# A Nanobody Against the Helical Face of a Tetratricopeptide Repeat Protein

A tryptophan in the first helix of the target, a tetratricopeptide repeat protein from Lactobacillales, lay between two loops of the starting nanobody. All structures here were modeled, and every effect on binding is a prediction drawn from them.

Target sequence: MDEKLRQAWQLFSEGQVAQAKKLVAADFNLLTCEDDQLLNFMGYVKLVEQDYEGAIQIYQRLLTVAKKQSANELEHIAWHQLAMVYREIKQYEQALILIEKERTIIEHYFADDSLKKSSQ

Starting nanobody: QVQLQESGGGLVQPGGSLRLSCTASESLFHFFAVGWYRQISGKERELVARIWGPFTYTDYSDSVKGRFTITRDNTKNTVYLQMNSLKRGDTAVYYCNASGARNQQLQEIWGQGTQVTVSS

This is the structural model for those sequences.
């Protein structure tokens, strides 16, 4: 997967989005995927394609994976990306709700970091 | 307009170390790729190191593998290049680069560059 995903990123960066998707298509299932790097890649693909409903589904799956793993940085990423998509489709009230979720995770994240810095 | 600002360049002896920093004027989550290129005098600009996505999925040129390490801090919108065991052949202008997807278009943004000189 690492080499396939590296090749997919390279193709994507060159504007060859369809070829990039094809490289990972057999390994990707939105309902079962737990690979955060593959989910992140597919999220950017959906954004470039203007498939905003698809992007929302990707980042909602990423959020589910992040919460299952208690991965605060990953959850931060998921909330940020969801808020961005809703802002793009001009659903501003929903975007504000998601920004507040992101803010809450950042505050928890920074609180832990502050406690570690204080103990030094 | 998104801006990238590099810092940390300078003069160093062979075998020494430097850390370059690149700070973006917007969230790094807007970019699917961030990294460093360099231009050695009289040569074309070449990739040094690159991070794909918000995670630590990285590429390095063969000439720097094992000596340079790229990292990112998403909370500070900053990408770092730790350069160890510097050689005279590493003398170059180092450029920060970011690639994003905005308004259905792939966009590439460059910093102004920072000089690294390895000399006794």
């Amino acid at each position: 997967m690492d080499e396939k995903l590296r090749q997919a990123w390279q193709l994507f960066s060159e504007g060859q989005v369809a070829q990039a998707k094809k490289l990972v298509a057999a390994d990707f299932n939105l309902l079962t995927c737990e690979d955060d790097q593959l989910l992140n890649f597919m999220g950017y693909v959906k954004l470039v394609e203007q498939d905003y409903e698809g992007a929302i589904q990707i980042y909602q799956r990423l959020l589910t994976v992040a919460k299952k793993q208690s991965a605060n940085e990953l959850e931060h990423i998921a909330w940020h990306q969801l808020a961005m998509v809703y802002r793009e489709i001009k659903q501003y009230e929903q975007a504000l709700i998601l920004i507040e979720k992101e803010r809450t995770i950042i505050e928890h994240y920074f609180a832990d970091d502050s406690l570690k810095k204080s103990s030094q | 307009q998104v801006q990238l600002q590099e810092s940390g360049g300078g003069l160093v002896q062979p075998g020494g170390s430097l850390r370059l920093s690149c700070t973006a004027s917007e969230s790094l989550f807007h970019f699917f790729a961030v990294g460093w290129y360099r231009q050695i005098s009289g040569k074309e600009r070449e990739l040094v190191a690159r991070i794909w996505g918000p995670f630590t999925y990285t590429d390095y040129s063969d000439s720097v593998k094992g000596r340079f390490t790229i990292t990112r801090d998403n909370t500070k919108n900053t990408v770092y290049l730790q350069m160890n065991s510097l050689k005279r052949g590493d003398t170059a202008v180092y450029y920060c680069n970011a690639s994003g997807a905005r308004n259905q278009q792939l966009q590439e943004i460059w910093g102004q560059g920072t000089q690294v000189t390895v000399s006794s």

Residues are numbered sequentially along each chain, not by an antibody scheme. Substitutions are always in the binder, and the contact partners named are the target's. Each mutant was made from and compared with the template, the best design up to that point.

## The loop edges and the first helix

Phe29→Leu shortened a CDR1 residue that rested against His76, Ile77 and His80 and hydrogen-bonded to Tyr44 through its backbone. Our calculations indicated that it was neutral toward complex formation. Leucine kept the hydrogen bond and His80, suggesting that the ring was dispensable.

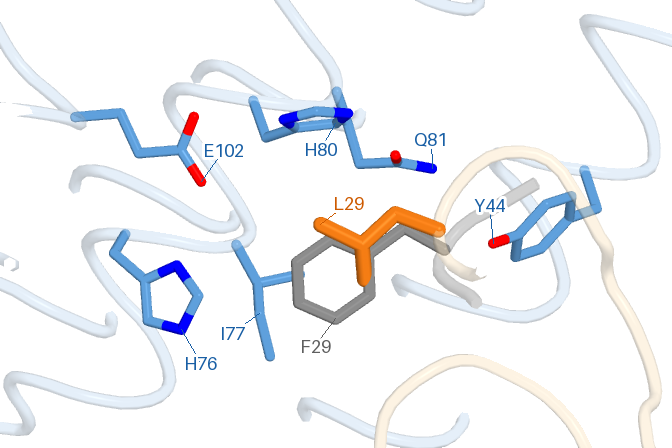
Phe29→Leu near the target's Tyr44, Ile77 and His80, with the old side chain gray, the new one orange and target residues blue. Here and below, any dashes link polar atoms that lie close in one sampled model; only those that persist from model to model count as bonds in the text.

Ser99→Lys lengthened a CDR3 residue with no stable target contact. Carrying it, the binder was predicted to interact more strongly, and this mutant became the template. Lysine only grazed Ser13, against which the binder's Leu106 now settled, so the benefit may have been indirect.

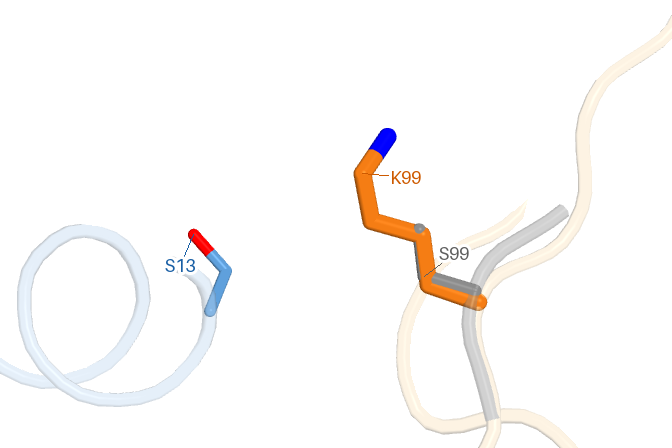
Ser99→Lys near the target's Ser13.

Phe32→Trp was paired with Tyr57→Arg. Phe32 of CDR1 lay against Trp9, Phe12, Ser13 and Tyr44; Tyr57 of CDR2 covered Asp2, Leu5, Arg6, Trp9 and Gln37, hydrogen-bonding to Asp2 and Arg6. In silico, the pair looked like a downgrade. Tryptophan additionally reached Val48, while arginine formed a salt bridge with Asp2 and a hydrogen bond to Gln37. These may not have repaid the lost aromatic packing at position 57.

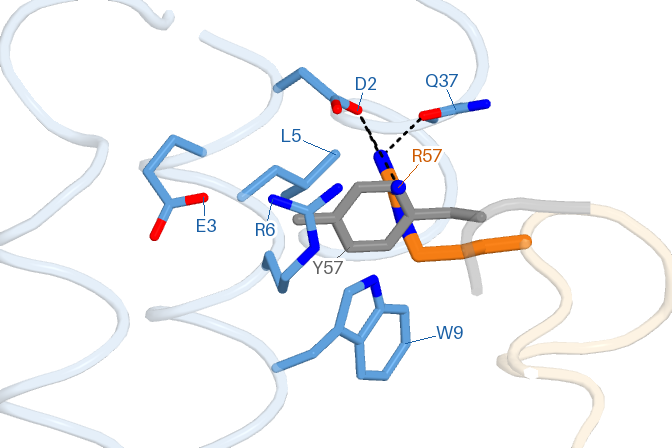
Tyr57→Arg near the target's Asp2, Arg6, Trp9 and Gln37.

Pro54→Leu, Ala101→Asp and Gln104→Leu came together. Pro54 of CDR2 touched Asn40 and Ile77; in CDR3, Ala101 brushed Val48 and Gln104 hydrogen-bonded to Gln50. They made for a worse predicted binder. Leu54 lay against Tyr44, Ile77 and Gln81, and both new CDR3 residues met Val48. Lost proline rigidity or a charge beside nonpolar Val48 could have been responsible.

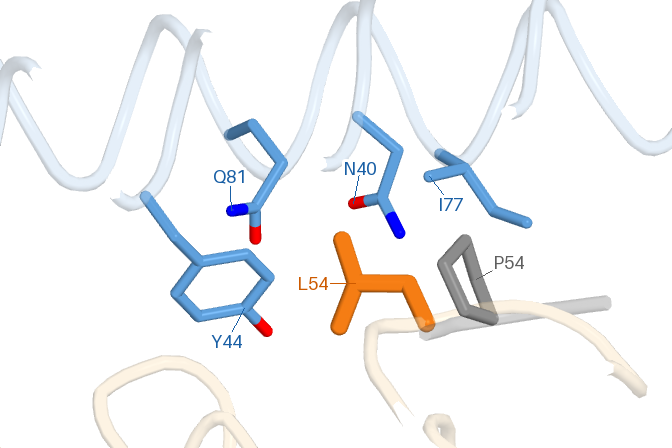
Pro54→Leu near the target's Asn40, Tyr44, Ile77 and Gln81.

Phe29→Asn placed a small amide where the ring met His76, Ile77 and His80. In this model, the binder appeared no better or worse. Only the His80 contact remained, implying that even this position's backbone bond to Tyr44 contributed little.

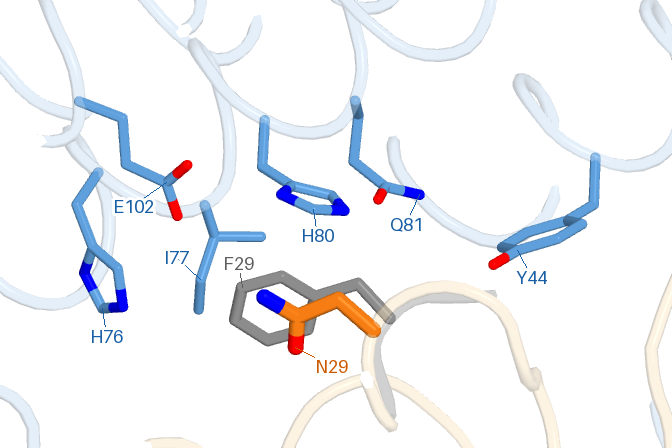
Phe29→Asn near the target's His76, Ile77 and His80.

## The aromatic center and CDR2

Phe31→Gly, Phe32→Trp and Gly53→Tyr altered the center. Phe31 hydrogen-bonded to Tyr44 through its backbone, Phe32 sat against Trp9 and its neighbors, and Gly53 skimmed Trp9 and Asn40. The predicted effect on binding was a large reduction. The complex could not be modeled reliably, so crowding by the larger rings remained a conjecture.

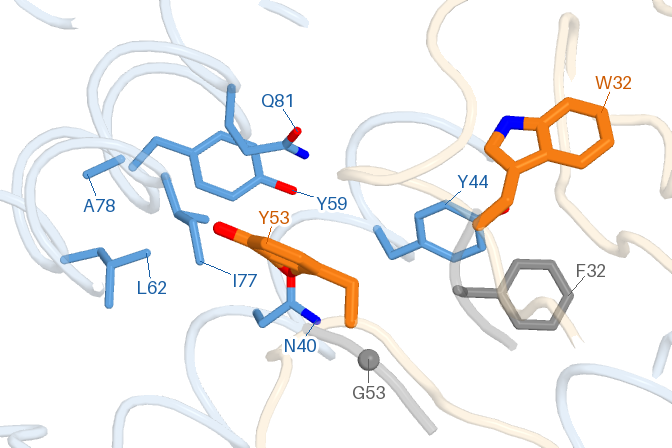
Phe32→Trp and Gly53→Tyr with the target's Asn40, Tyr44 and Ile77.

Phe32→Met and Ala101→Val replaced the ring between Trp9 and Tyr44 and enlarged the residue bordering Val48. Our calculations indicated that they strongly disfavored complex formation. Again no trustworthy arrangement emerged; flexible methionine may have been a poor stand-in for a flat ring.

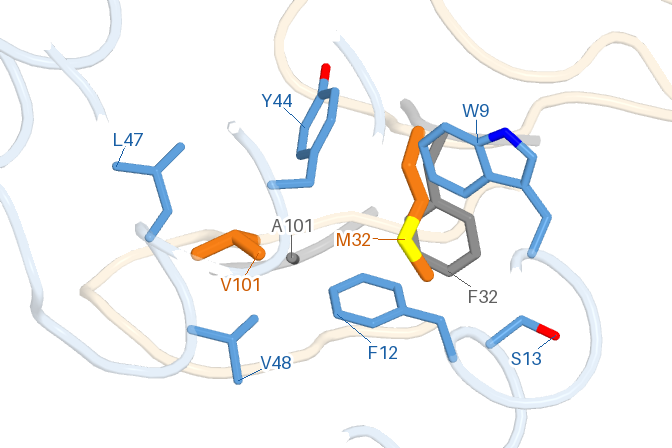
Phe32→Met and Ala101→Val with the target's Trp9, Phe12, Tyr44 and Val48.

Pro54→Asp and Phe55→Tyr changed the CDR2 tip, where proline touched Asn40 and Ile77 and phenylalanine covered Asp36, Gln37, Leu74 and Ile77. This mutant's modeled interaction was weaker than the template's. Aspartate hydrogen-bonded to Asn40, but tyrosine retained only Ile77. Polar groups may have suited this partly nonpolar patch poorly.

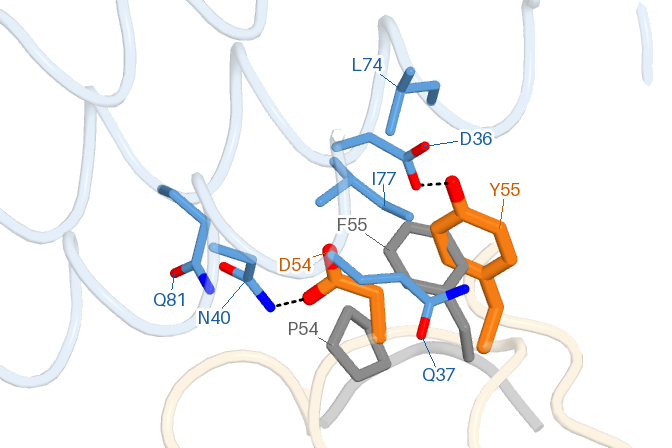
Pro54→Asp and Phe55→Tyr near the target's Asn40, Leu74 and Ile77.

Phe29→Leu, beside His80, was next combined with Tyr57→Phe, which removed the hydroxyl from the ring hydrogen-bonded to Asp2 and Arg6. Checked in silico, this looked like an upgrade, and both substitutions entered the template. Phe57 lost the hydrogen bonds but kept all the packing, Leu29 touched Ile77 and His80, and the binder's Asp59 now lay against Arg6. Since Phe29→Leu alone had been neutral on the earlier template, Phe57 was the likelier contributor, perhaps because it buried no polar group.

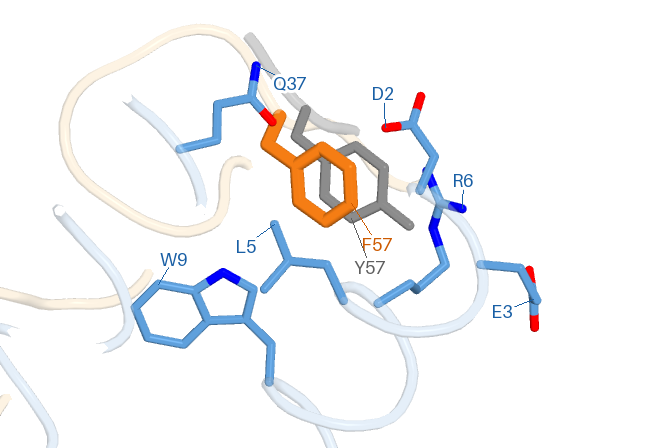
Tyr57→Phe near the target's Asp2, Leu5, Arg6 and Trp9.

Leu29→Met, Phe31→Val and Thr58→Arg altered residues whose backbones hydrogen-bonded to the target, the first two to Tyr44 and the last, in CDR2, to Arg6. Together they made for a much worse predicted binder. All these bonds gave way to glancing contacts, possibly because the loops shifted or the new arginine repelled Arg6.

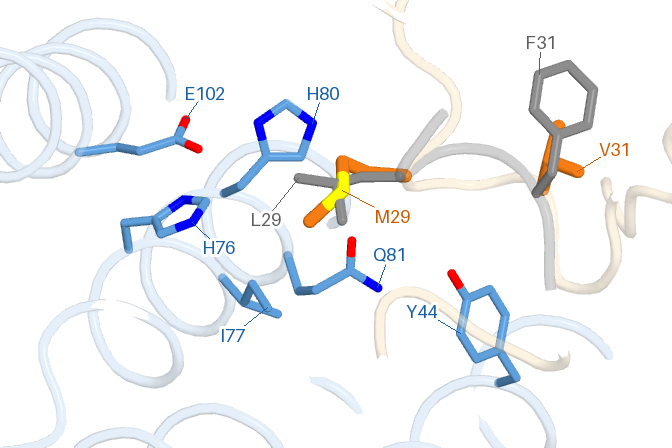
Leu29→Met and Phe31→Val near the target's Tyr44, Ile77 and His80.

## The charged rim and the Tyr44 patch

His30→Asp, Gln104→Ala and Leu106→Ile were introduced together. His30 of CDR1 hydrogen-bonded to Arg87 and Gln104 to Gln50, while Leu106 of CDR3 lightly touched Phe12, Ser13 and Gly15. In this model, the binder appeared far better at binding, and the mutant became the template. Asp30 formed a salt bridge with Arg87 and a hydrogen bond to His80, and Ile106 nestled against Phe12 and Ser13. Ala104 met Val48 and Gln50, and the backbones of binder residues 103 and 104 bonded to Glu88. Charge pairing and a closer CDR3 fit were both plausible causes, but could not be separated.

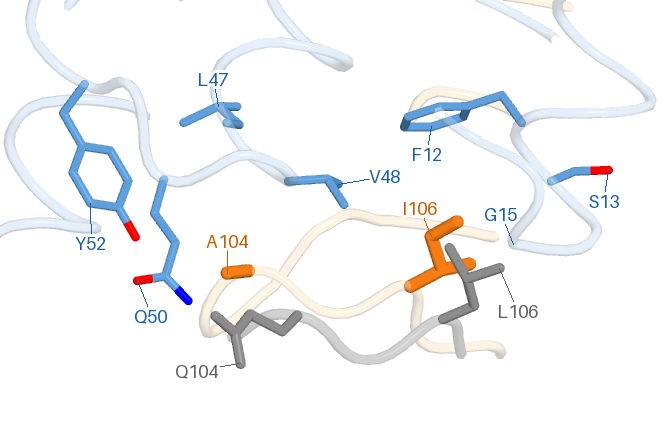
Gln104→Ala and Leu106→Ile near the target's Phe12, Ser13, Val48 and Gln50.

Phe32→Tyr added a hydroxyl to the ring amid Trp9, Phe12, Ser13 and Tyr44, while Asp59→Tyr replaced the CDR2 acid paired with Arg6. The computed effect was a large reduction in binding. Tyr32 kept its neighbors, but Tyr59 found no steady partner, and the binder's Arg50 and Ala104 lost their bonds to Gln10 and Glu88. Either the missing salt bridge or an ill-fitting hydroxyl could have been the cause.

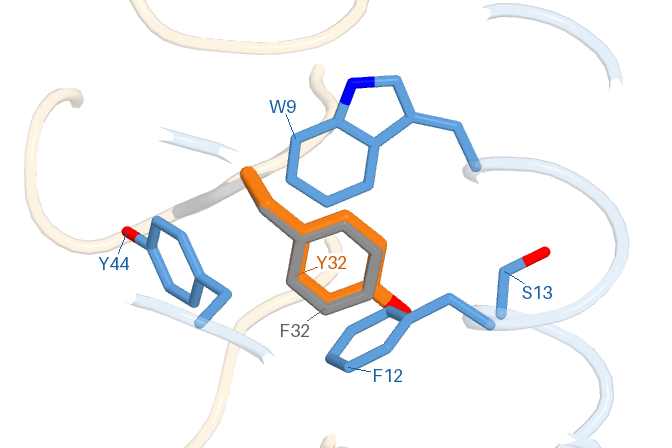
Phe32→Tyr near the target's Trp9, Phe12, Ser13 and Tyr44.

Asp30→Leu and Phe32→Leu removed the acid bound to His80 and Arg87 and the ring spanning Trp9 and Tyr44. Our calculations indicated that they greatly disfavored complex formation. Leu30 merely brushed Tyr44 and Met84, and Leu32 no longer reached Tyr44, so polar and aromatic losses may have compounded.

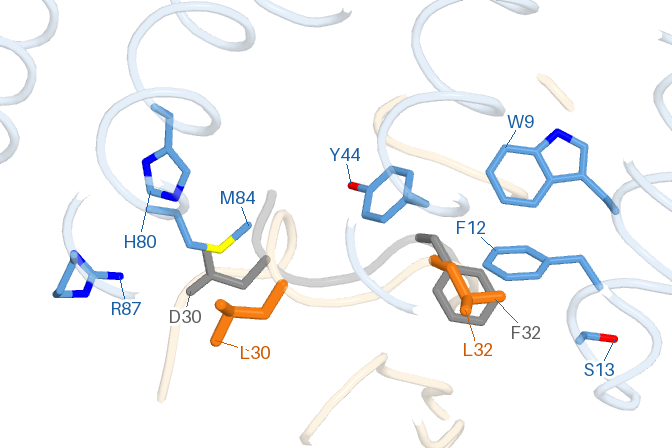
Asp30→Leu and Phe32→Leu near the target's Trp9, Tyr44, His80 and Arg87.

Asp30→Phe changed only the partner of His80 and Arg87. Carrying it, the binder formed a weaker predicted interaction. Phe30 rested on Met84 and bonded to Tyr44 through its backbone, while Ala104 lost its bond to Glu88. The binder's Glu26 took over the salt bridge with Arg87, apparently without compensating, which supported a role for an acid at position 30 itself.

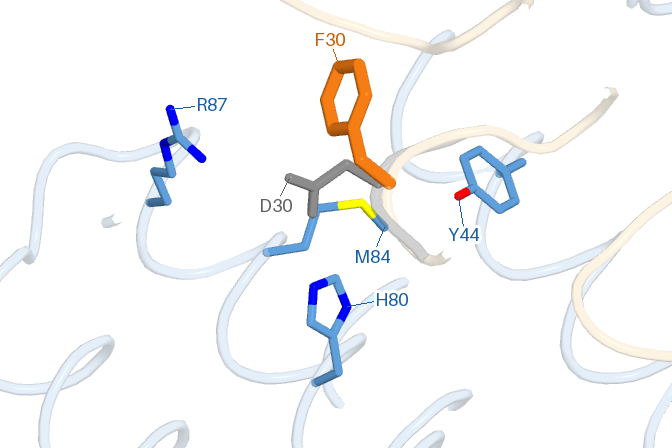
Asp30→Phe near the target's Tyr44, His80, Met84 and Arg87.

Phe32→Leu, at the ring beside Trp9, was then paired with Asn103→Tyr, at a CDR3 residue whose backbone bonded to Glu88. In silico, this looked like a major downgrade. Tyr103 kept that bond, but Leu32 lost Ser13, and the binder's Ala104 parted from Val48 and Glu88. Leucine may have filled the center poorly, although the tyrosine could also have displaced CDR3.

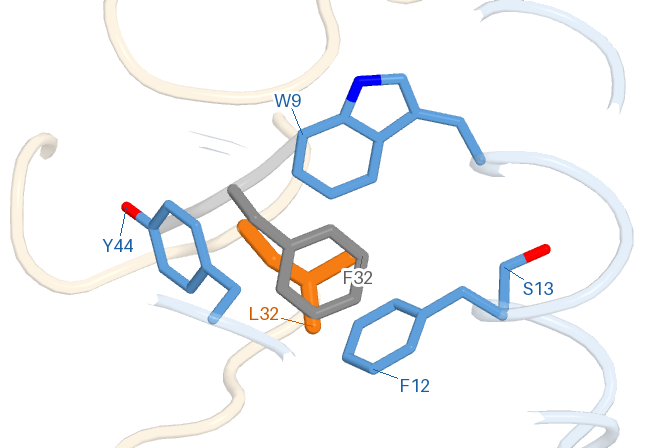
Phe32→Leu near the target's Trp9, Phe12, Ser13 and Tyr44.

## The periphery of the three loops

Leu29→Pro replaced a residue that touched Ile77 and His80 and bonded to Tyr44. It made for a worse predicted binder. Proline kept only His80, and Ala104 lost its bond to Glu88. Asparagine had shed the same local contacts harmlessly on an earlier template, so proline's backbone constraint seemed the likelier explanation.

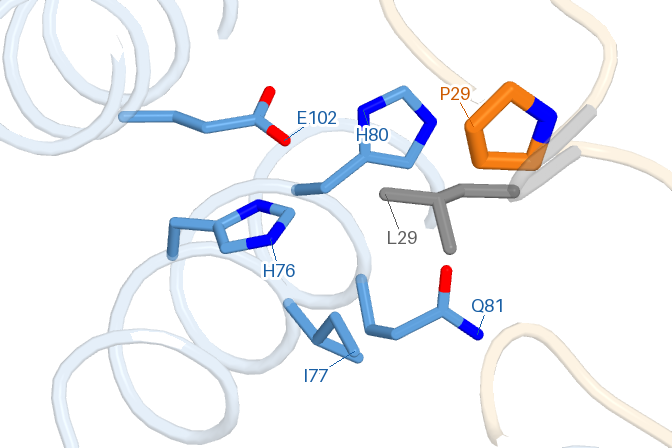
Leu29→Pro near the target's Ile77 and His80.

Trp52→Phe, Phe55→Gly and Ala101→Val were combined. Trp52 of CDR2 covered Trp9, Gln10 and Ser13, Phe55 lay across Asp36, Gln37, Leu74 and Ile77, and Ala101 touched Tyr44. In this model, binding appeared no better or worse. Phe52 kept only Trp9 and Gly55 had no lasting contact, but Val101 reached Phe12, Tyr44 and Val48. The binder's Thr56 and Lys99 also gained hydrogen bonds to Gln37 and Ser13, so gains may have offset losses.

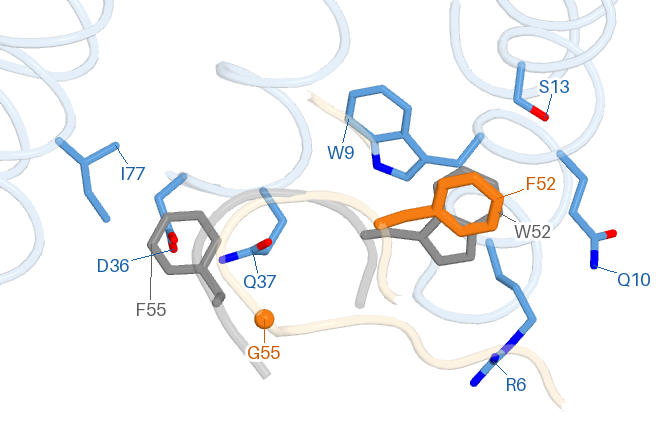
Trp52→Phe and Phe55→Gly near the target's Trp9, Gln10, Gln37 and Ile77.

Leu29→Met, Phe31→Asp and Phe32→Ile reworked CDR1, where Leu29 met Ile77 and His80, Phe31 skimmed Tyr44 and Phe32 lay against Trp9 and its neighbors. The predicted effect was a steep reduction in binding. Met29 added His76, and the backbone bond to Tyr44 passed from position 29 to positions 30 and 31. Ile32 lost Ser13 and Ala104 lost Glu88, again consistent with a poorly filled center.

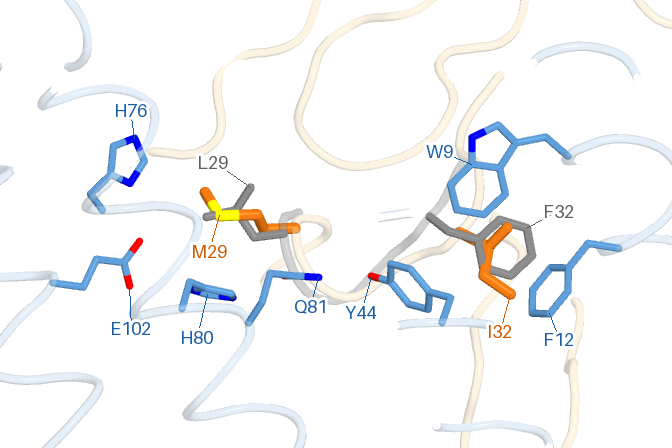
Leu29→Met and Phe32→Ile near the target's Trp9, Tyr44, His76 and His80.

Gln107→Glu charged a CDR3 residue with no persistent target contact. Our calculations indicated that it was neutral toward complex formation, and the template was retained. Glutamate likewise found no partner, as expected outside the interface.

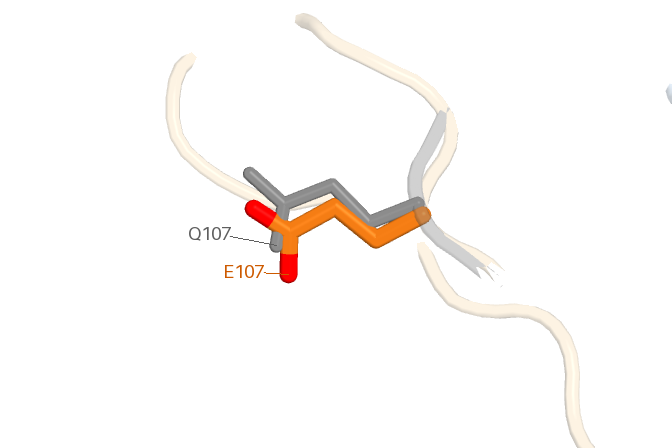
Gln107→Glu, with no target residue close enough to be drawn.

## What the target wants from a binder

The best design carried Phe29→Leu, His30→Asp, Tyr57→Phe, Ser99→Lys, Gln104→Ala and Leu106→Ile. It was predicted to bind far better than the starting nanobody, through a confidently modeled interface.

Final nanobody: QVQLQESGGGLVQPGGSLRLSCTASESLLDFFAVGWYRQISGKERELVARIWGPFTFTDYSDSVKGRFTITRDNTKNTVYLQMNSLKRGDTAVYYCNAKGARNAQIQEIWGQGTQVTVSS

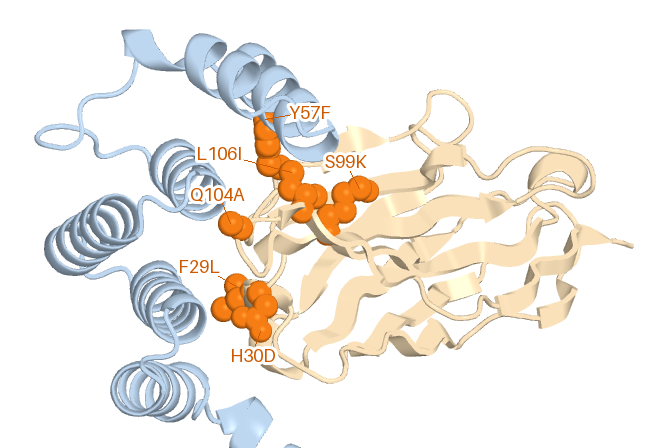
The final complex, with the target pale blue, the binder pale orange and the side chains that differ from the start as orange spheres.

The predictions favored two phenylalanines flanking the target's Trp9: binder position 32, reaching Phe12, Ser13 and Tyr44, and position 57, reaching Leu5 and Arg6. Every mutant that replaced Phe32 fared worse, although none changed it alone. Around this core, the models favored an acid at position 30 facing Arg87 and His80 and, less certainly, another at 59 facing Arg6. In CDR3 they favored lysine at 99, a small residue at 104 that let the backbone approach Glu88, and isoleucine at 106 against Phe12.

Position 29 accepted phenylalanine, leucine or asparagine, and the large rings at 52 and 55 could be reduced when Val101 accompanied the change. The predictions argued against proline at 29 and hydrophobic residues at 30 and, on the evidence of combined substitutions only, against arginine at 57 or 58 and the loss of Pro54.